The target is a bacterial transcriptional coactivator p15 (PC4) C-terminal domain-containing protein.

Target sequence: MSYIKPKMVTSPKSSLSKIVKVHRDEGAGEWSLAELEWDNYIRLGVRWNGDSNNPIGNPQSRGISTWFILPDEIAEAVKEKLKL

Starting nanobody, numbered sequentially: QVQLVESGGGLVQAGGSLRLACIASGRIFSRSAMAWFRQAPGKEREFVAAITWSGGSTYYGESVKGRFTISRDNAKNTVYLQMNRLKPEDTAVYFCAAGARLGRLSFRPAMYDFWGQGTQVTVSS

A model of the two together, with the target as the first chain:
């Protein structure tokens, strides 16, 4: 596969202690959604997976893939819509 | 001001079942998440189960997964823990906890602001 899988997106260690569950992985060039233990809370994170041209995807920090953590209100709306 | 009161503990033989309840009273933050922890003598509090305010997501500690079920009745401000196939290792004081932060759960006791006094569960072999 041409992108870093969401279960392998484990950085930064200072904030992300565990990937609790990957809800969605839509494939190369698409997006992923996961529940993460982030700063000692279970948070909902989203990212662009990347592809052959940019396998790291977004967001990234210093060339290392990471997650965009959804603010609480957005996370609740996403969970409601996707029946999570 | 939030008060949490656990009930339903007691003595049960191994293989048996108990249902714990945690009733929240006083002022409750809308959409607060609720969790159960337990503490055996001489040990740290251990995460047991948690449930989101909506009841859409549940989480379980590895040692209880498949045996315990957490549920929530928001009309009664009550969270339940159904404990099946109990083992002597489940013997502990069980605590209900609630967080002040909207919709957030944690596996860590330090992240919860409100705690009940606990209810003793004793499982004899």
């Amino acid at each position: 596969m041409s992108y870093i899988k969401p279960k392998m997106v484990t950085s930064p260690k200072s904030s992300l202690s565990k990937i609790v569950k990957v809800h969605r992985d839509e494939g190369a060039g698409e997006w992923s959604l996961a529940e993460l233990e982030w700063d000692n809370y279970i948070r909902l994170g989203v990212r662009w997976n990347g592809d052959s041209n940019n396998p790291i995807g977004n967001p990234q920090s210093r060339g290392i893939s990471t997650w965009f953590i959804l603010p609480d209100e957005i996370a609740e709306a996403v969970k409601e819509k996707l029946k999570l | 001001q939030v008060q949490l009161v656990e009930s339903g503990g007691g003595l049960v033989q191994a293989g048996g079942s108990l249902r714990l309840a945690c009733i929240a009273s006083g002022r409750i933050f809308s959409r607060s998440a609720m969790a159960w922890f337990r503490q055996a003598p001489g040990k740290e509090r251990e995460f047991v189960a948690a449930i989101t305010w909506s009841g859409g997501s549940t989480y379980y500690g590895e040692s209880v997964k498949g045996r315990f079920t957490i549920s929530r009745d928001n009309a009664k401000n009550t969270v339940y823990l159904q404990m099946n196939r109990l083992k002597p290792e489940d013997t502990a004081v069980y605590f209900c906890a609630a967080g002040a932060r909207l919709g957030r759960l944690s596996f860590r006791p330090a992240m919860y602001d409100f705690w009940g006094q606990g209810t003793q569960v004793t499982v004899s072999s």

All structures and binding changes here are computed predictions, not laboratory measurements.

According to the prediction, T52Y+G56I makes the binder better at holding the target. In CDR2, T52 has no steady contact and G56 only grazes target L84. Y52 now lies against target K79, and I56 against K83 and L84. Both larger side chains plausibly bury more nonpolar surface, including the lysines' hydrocarbon stems. This mutant becomes the best design so far.

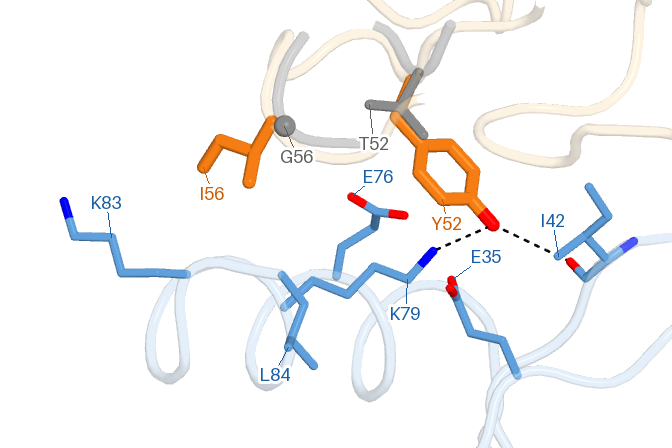
T52Y+G56I near target E76, K79, K83 and L84, with old side chains gray, new ones orange and target residues blue. Only one of the repeated predictions is pictured each time, with dashes for its possible hydrogen bonds; the text follows the consensus of the predictions, so the two can differ.

The mutant I56S+Y59R is predicted to fall far short of the best design so far. It has no reliable pose, so its contacts are unknown. It gives up I56, which covers target K83 and L84, and CDR2's Y59, which touches target V20 and I42 and hydrogen-bonds to E35. Either loss could matter, and both residues stay.

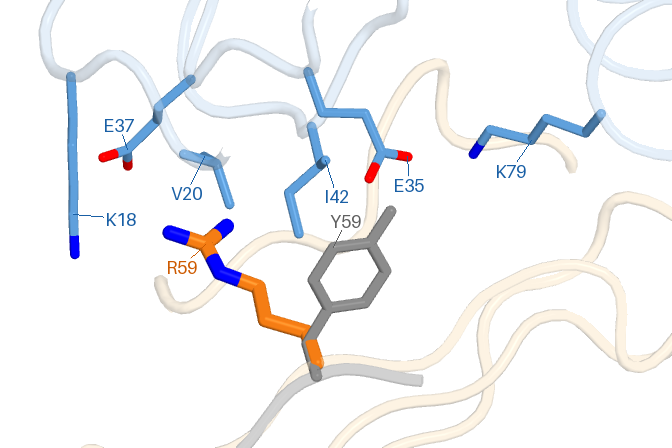
Y59R, laid onto the earlier design's pose, near target V20, E35 and I42.

With Y59N+L102N, the modelled association is on par with the best design so far. N59 loses target V20 but keeps I42 and the hydrogen bond to E35, while CDR3 position 102 remains peripheral. Elsewhere, binder S54 and S57 gain hydrogen bonds to target E76, I56 trades target K83 for E80, and Y52 leaves target K79. These shifts may cancel out. Neither mutation is kept.

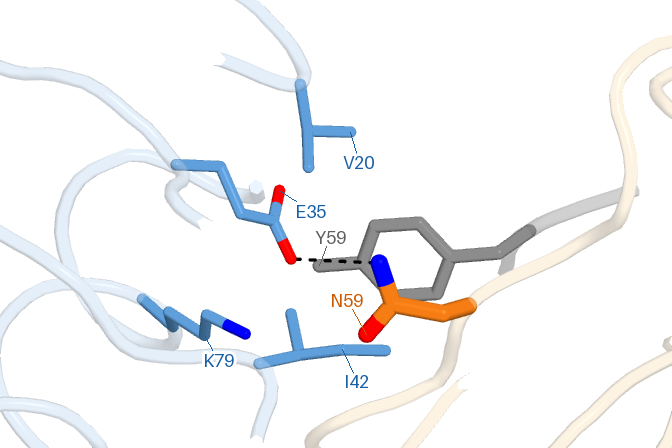
Y59N near target V20, E35 and I42.

L105I+M111I is expected to come out behind the best design so far. In CDR3, I105 retains leucine's backbone hydrogen bond and packing with target I42. M111 touches target N40 and Y41, whereas the shorter, branched I111 reaches only Y41. That lost contact is a possible cause, though the pair does not isolate it. The mutant is dropped.

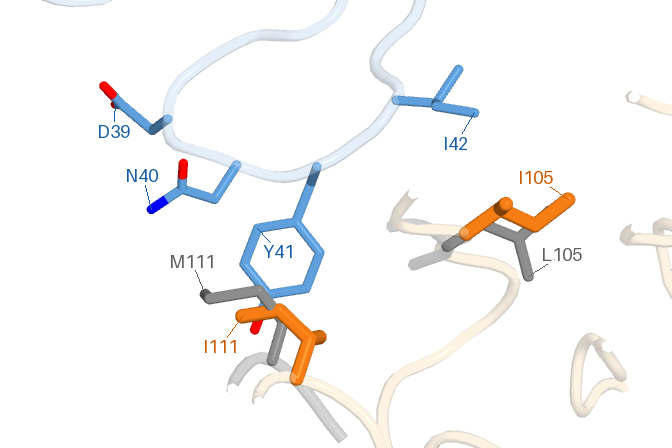
L105I+M111I near target N40, Y41 and I42.

The prediction has L105F+F107Y holding the target less well. F105 keeps the same contacts with target I42. Further along CDR3, F107 covers target V20 and I42, but Y107 touches only I42, and binder Y59 loses I42. Extra bulk or the added hydroxyl may fit this nonpolar patch poorly. Neither mutation carries forward.

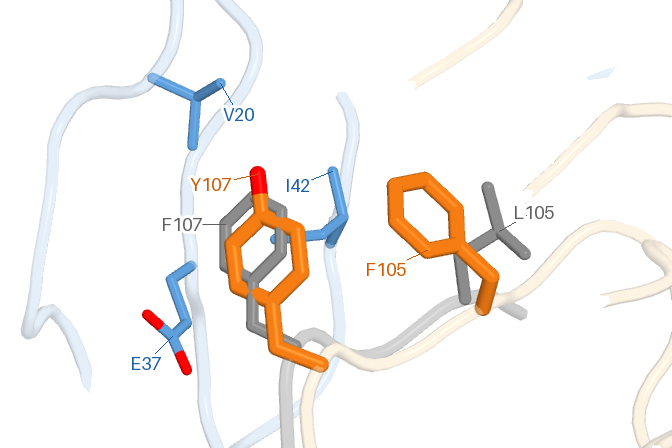
L105F+F107Y near target V20, E37 and I42.

G99L+L105I outperforms the best design so far in the prediction. G99, in CDR3, has no steady contact, while L99 rests against the ring of target Y41. I105 preserves the packing and backbone bond with target I42, and binder R108 loses its hydrogen bond to target N40. The new hydrophobic contact is the visible gain, but isoleucine may also contribute. Both mutations are kept.

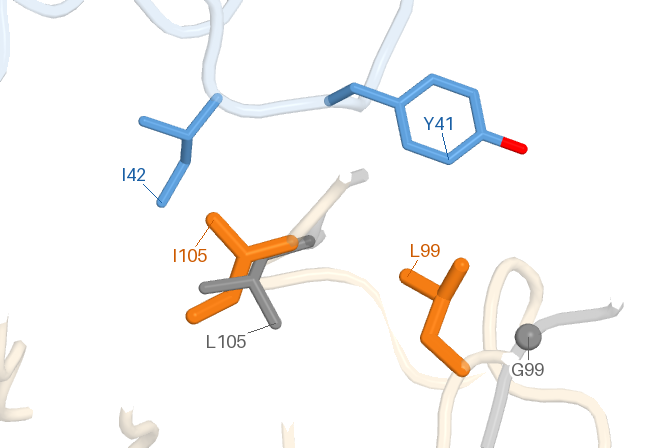
G99L+L105I near target Y41 and I42.

For the binder carrying S32N+R101V, the computed association is level with the best design so far. CDR1 position 32 makes no steady contact as either residue. In CDR3, R101 has none either, and V101 only brushes target Y41. The tie fits positions at the margin of the interface, and the mutant is set aside.

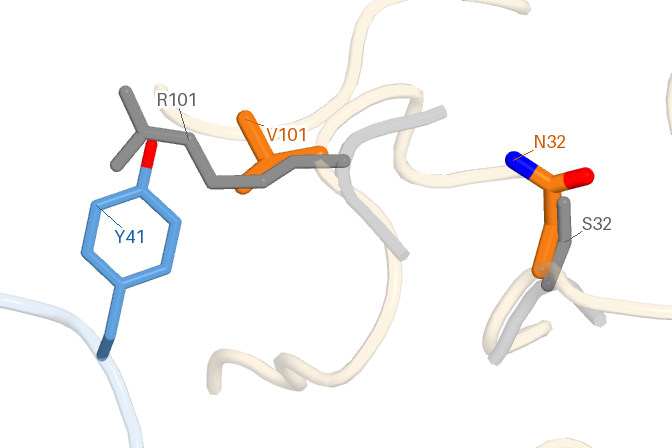
S32N+R101V with target Y41.

I56V+L99F should, by the prediction, finish far behind the best design so far. V56 still touches target K83 and L84, with one carbon fewer than isoleucine. F99 barely reaches target Y41, against which leucine packs. Poorer fit at either site is plausible, but these modest changes do not explain so large a drop. I56 and L99 stay.

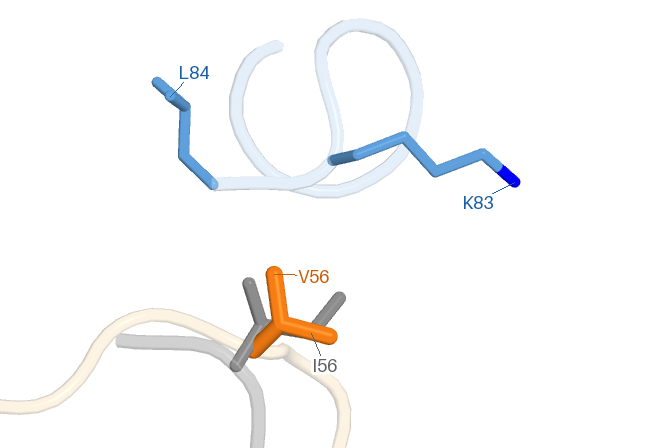
I56V near target K83 and L84.

Y52E+M111A is predicted to make the binder much worse at holding the target. Y52's contact with target K79 disappears, and E52 forms no salt bridge in its place, perhaps because target E35 and E76 make the surroundings acidic. A111 keeps target Y41 but lacks methionine's reach to N40. Both mutations remove packing, and both are discarded.

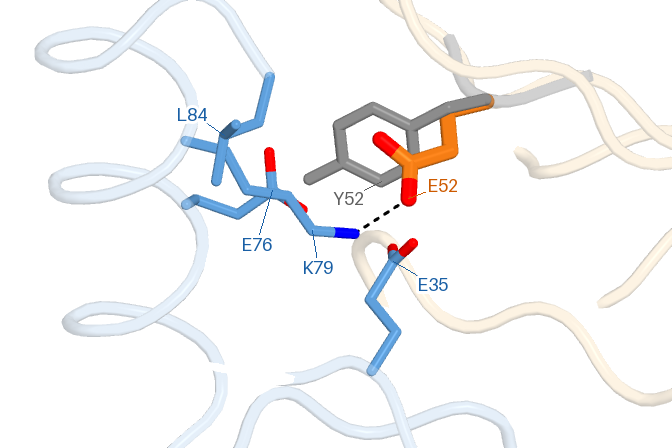
Y52E near target E35, E76 and K79.

In the model, L99F+L102S underperforms the best design so far. This time F99 packs against target Y41, as leucine does, while S102 loses L102's faint contact with target D72. The contacts explain little. Two losing mutants now share F99, which suggests that leucine fits better, although neither isolates it. L99 and L102 remain.

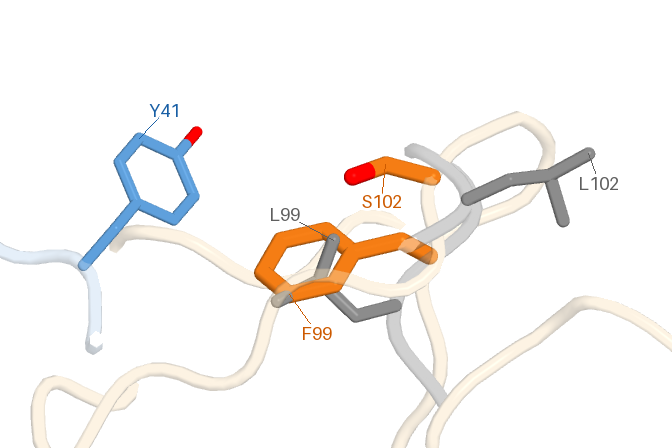
L99F+L102S near target Y41.

With R101V+I105L, predicted association is disfavored relative to the best design so far. V101 again brushes target Y41, and L105 makes the same contacts with target I42 as isoleucine. Binder Y52 gains a hydrogen bond to target K79, but Y59 loses target I42. Since R101V was part of an earlier tie, the return to leucine is the likelier cause. Isoleucine's branching near the backbone may favor the extended shape that pairs with a target strand. The mutant is rejected.

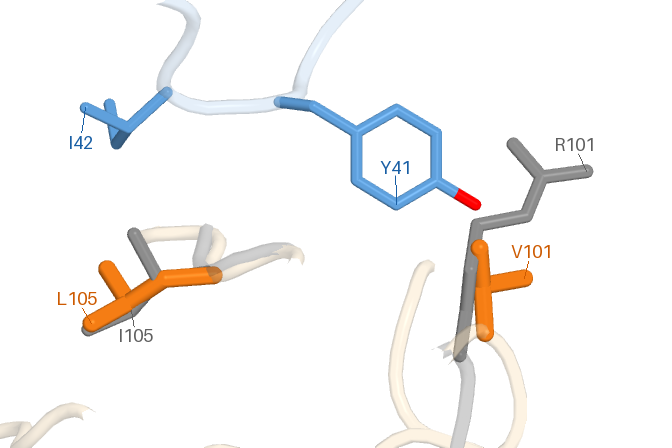
R101V+I105L near target Y41 and I42.

Y59L+R108G is expected to land far behind the best design so far. Y59 touches target V20, K21, E35 and I42, but L59 keeps only I42 and cannot hydrogen-bond to E35. In CDR3, G108 loses arginine's salt bridge to target E37 and its packing against N40, and binder S106 leaves target Y41. New contacts from binder Y52 to target E35 and from S57 to target L84 apparently cannot compensate. Neither mutation is retained.

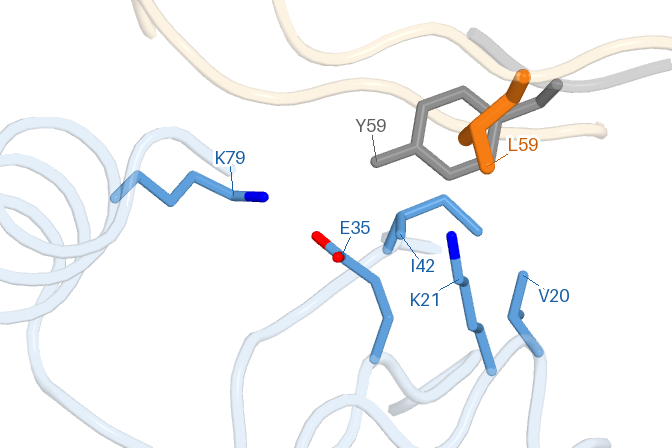
Y59L near target V20, K21, E35 and I42.

According to the prediction, R104F+F107N weakens the binder's hold. R104, in CDR3, lies against target Y41 and R43 and forms a salt bridge with D72, despite R43's like charge. F104 touches all three but cannot form the bridge. N107 keeps target I42 and trades V20 for a hydrogen bond to E37, while binder Y59 gains one to target K79. These bonds seem not to repay the lost charge pairing and nonpolar cover, and the mutant is dropped.

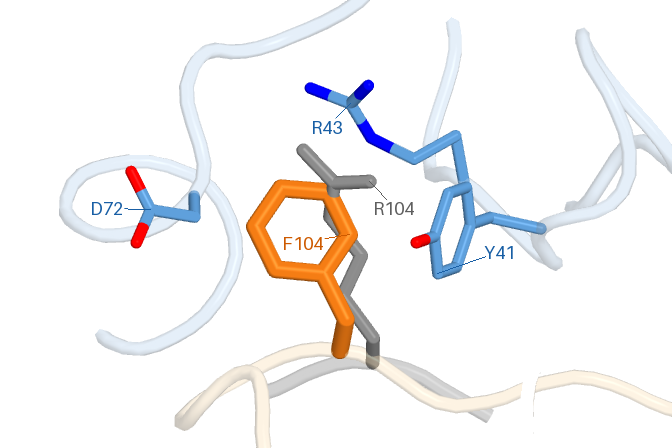
R104F near target Y41, R43 and D72.

The computed standing of T58D+R104S is far below the best design so far. In CDR2, D58 loses the hydrogen bond that T58's backbone makes to target K21. S104 retains only target Y41, giving up R43 and the D72 salt bridge. Binder R101 moves against target Y41, but brings its positive charge near R43. The two lost polar links probably contribute, so T58 and R104 stay.

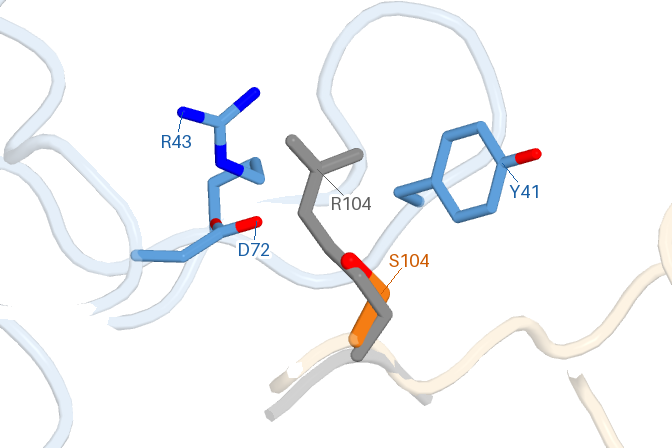
R104S near target Y41, R43 and D72.

For the binder carrying Y59E+M111F, modelled association is strongly disfavored. E59 keeps only the packing against target I42 and replaces the hydrogen bond to E35 with a neighboring like charge. F111 preserves methionine's contacts with target N40 and Y41. Binder I56 loses target L84, while R108 regains its bond to target N40. Repulsion from E35 is the clearest suspect, though F111 cannot be cleared. Both mutations are discarded.

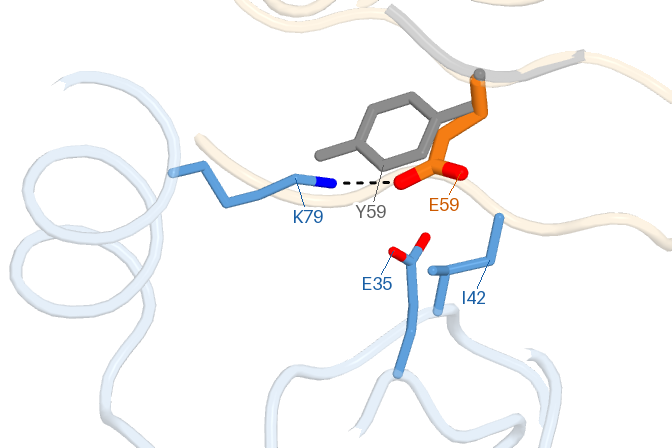
Y59E near target E35 and I42, with the old binder laid onto the new pose.

R104K+S106Y should come out far behind the best design so far in predicted binding, and it yields no trustworthy pose. Lysine keeps the charge that pairs with target D72 but lacks arginine's flat, branched tip. In CDR3, the small S106 hydrogen-bonds to the backbone of target N40 and touches Y41, where tyrosine may not fit. Without a pose, both explanations are speculative. R104 and S106 remain.

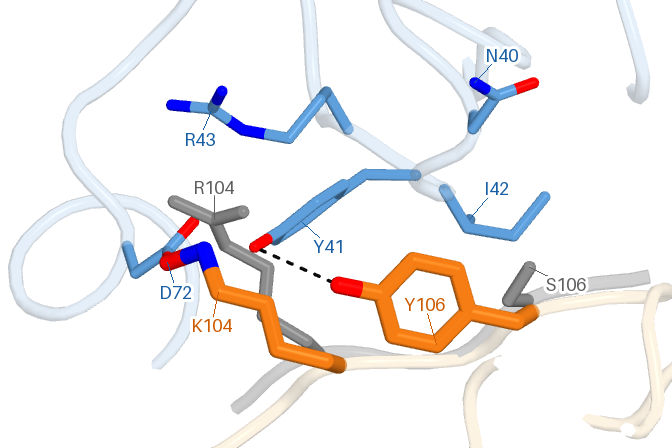
R104K+S106Y near target N40, Y41, R43 and D72.

S32N+F107L is predicted to improve the binder's hold on the target. N32, like serine, has no steady contact. L107 keeps target I42 but loses phenylalanine's contact with V20, so the contacts do not explain the gain. S32N was part of an earlier tie, which tentatively points to leucine fitting better against I42. This mutant becomes the best design so far.

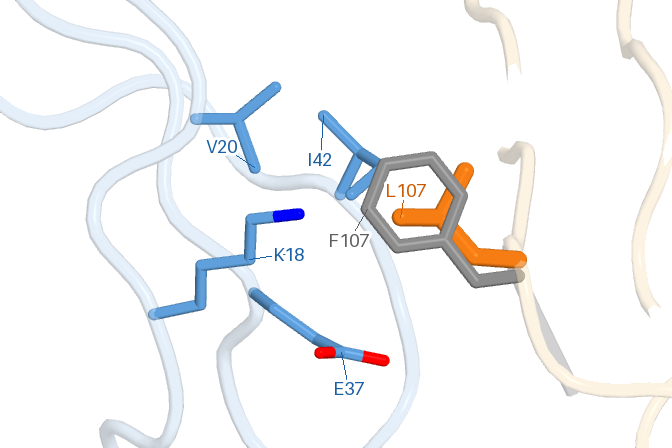
F107L near target V20, E37 and I42.

G103D+L107G falls far short of the best design so far in the prediction. In CDR3, G103 only grazes target E76, whereas D103 sits against target D72 with its negative charge near E76. G107 loses most of leucine's contact with target I42. Binder Y52 loses a hydrogen bond to target E76, and T58 and Y59 both lose target K21, although S57 gains a bond to target L84's backbone. Repulsion and lost packing probably combine, and the mutant is rejected.

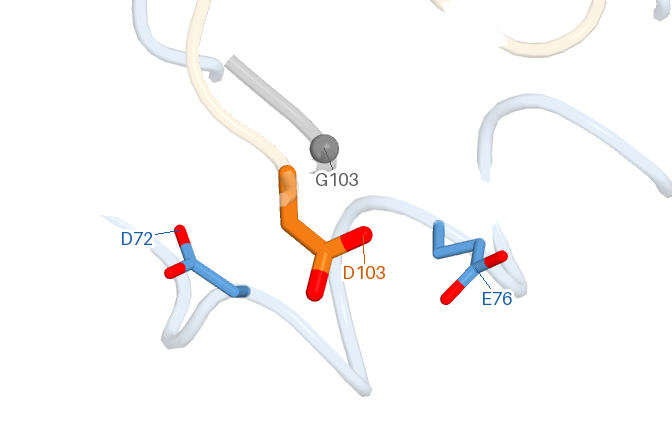
G103D near target D72 and E76.

The best design overall carries S32N+T52Y+G56I+G99L+L105I+F107L. It has a confidently modelled interface and is predicted to bind far better than the starting nanobody.

Final sequence: QVQLVESGGGLVQAGGSLRLACIASGRIFSRNAMAWFRQAPGKEREFVAAIYWSGISTYYGESVKGRFTISRDNAKNTVYLQMNRLKPEDTAVYFCAALARLGRISLRPAMYDFWGQGTQVTVSS

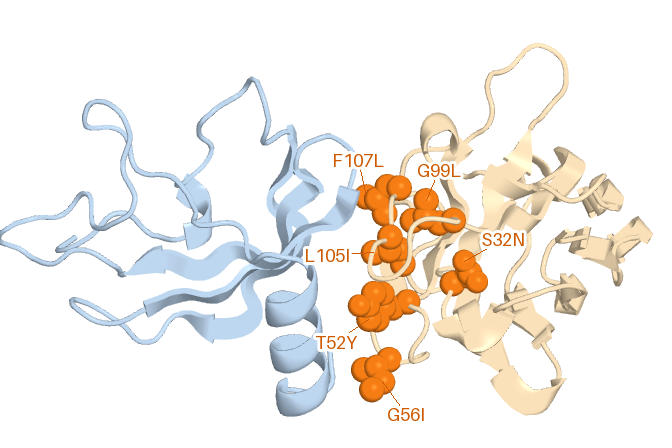
The final complex, with the target pale blue, the binder pale orange and side chains that differ from the start as orange spheres.

The predictions favor a CDR3 that covers target Y41 and I42 with aliphatic side chains: L99 against Y41, I105 pairing its backbone with I42, and L107 beside it. Flexible M111 and small, polar S106 contact target N40 and Y41. On either side, R104 and R108 form salt bridges with target D72 and E37.

In CDR2, they favor large side chains that combine packing with hydrogen bonding. Y52 and W53 both bond to target E76, with Y52 also lying against K79. Hydrophobic I56 covers target K83 and L84, and T58's backbone bonds to target K21. Position 59 appears to want a neutral hydrogen-bond donor for target E35: tyrosine also supplies broad packing, and asparagine is the only replacement seen in a mutant that holds level.

The predictions argue against acidic residues at binder positions 52, 59 and 103, near the target's own acids, against phenylalanine at 99 or 105, and against replacing either salt-bridging arginine or shrinking 56 or 111. Position 107 fares best as leucine and poorly as tyrosine, asparagine or glycine. Every mutant changes two residues, so each single-position preference remains an inference.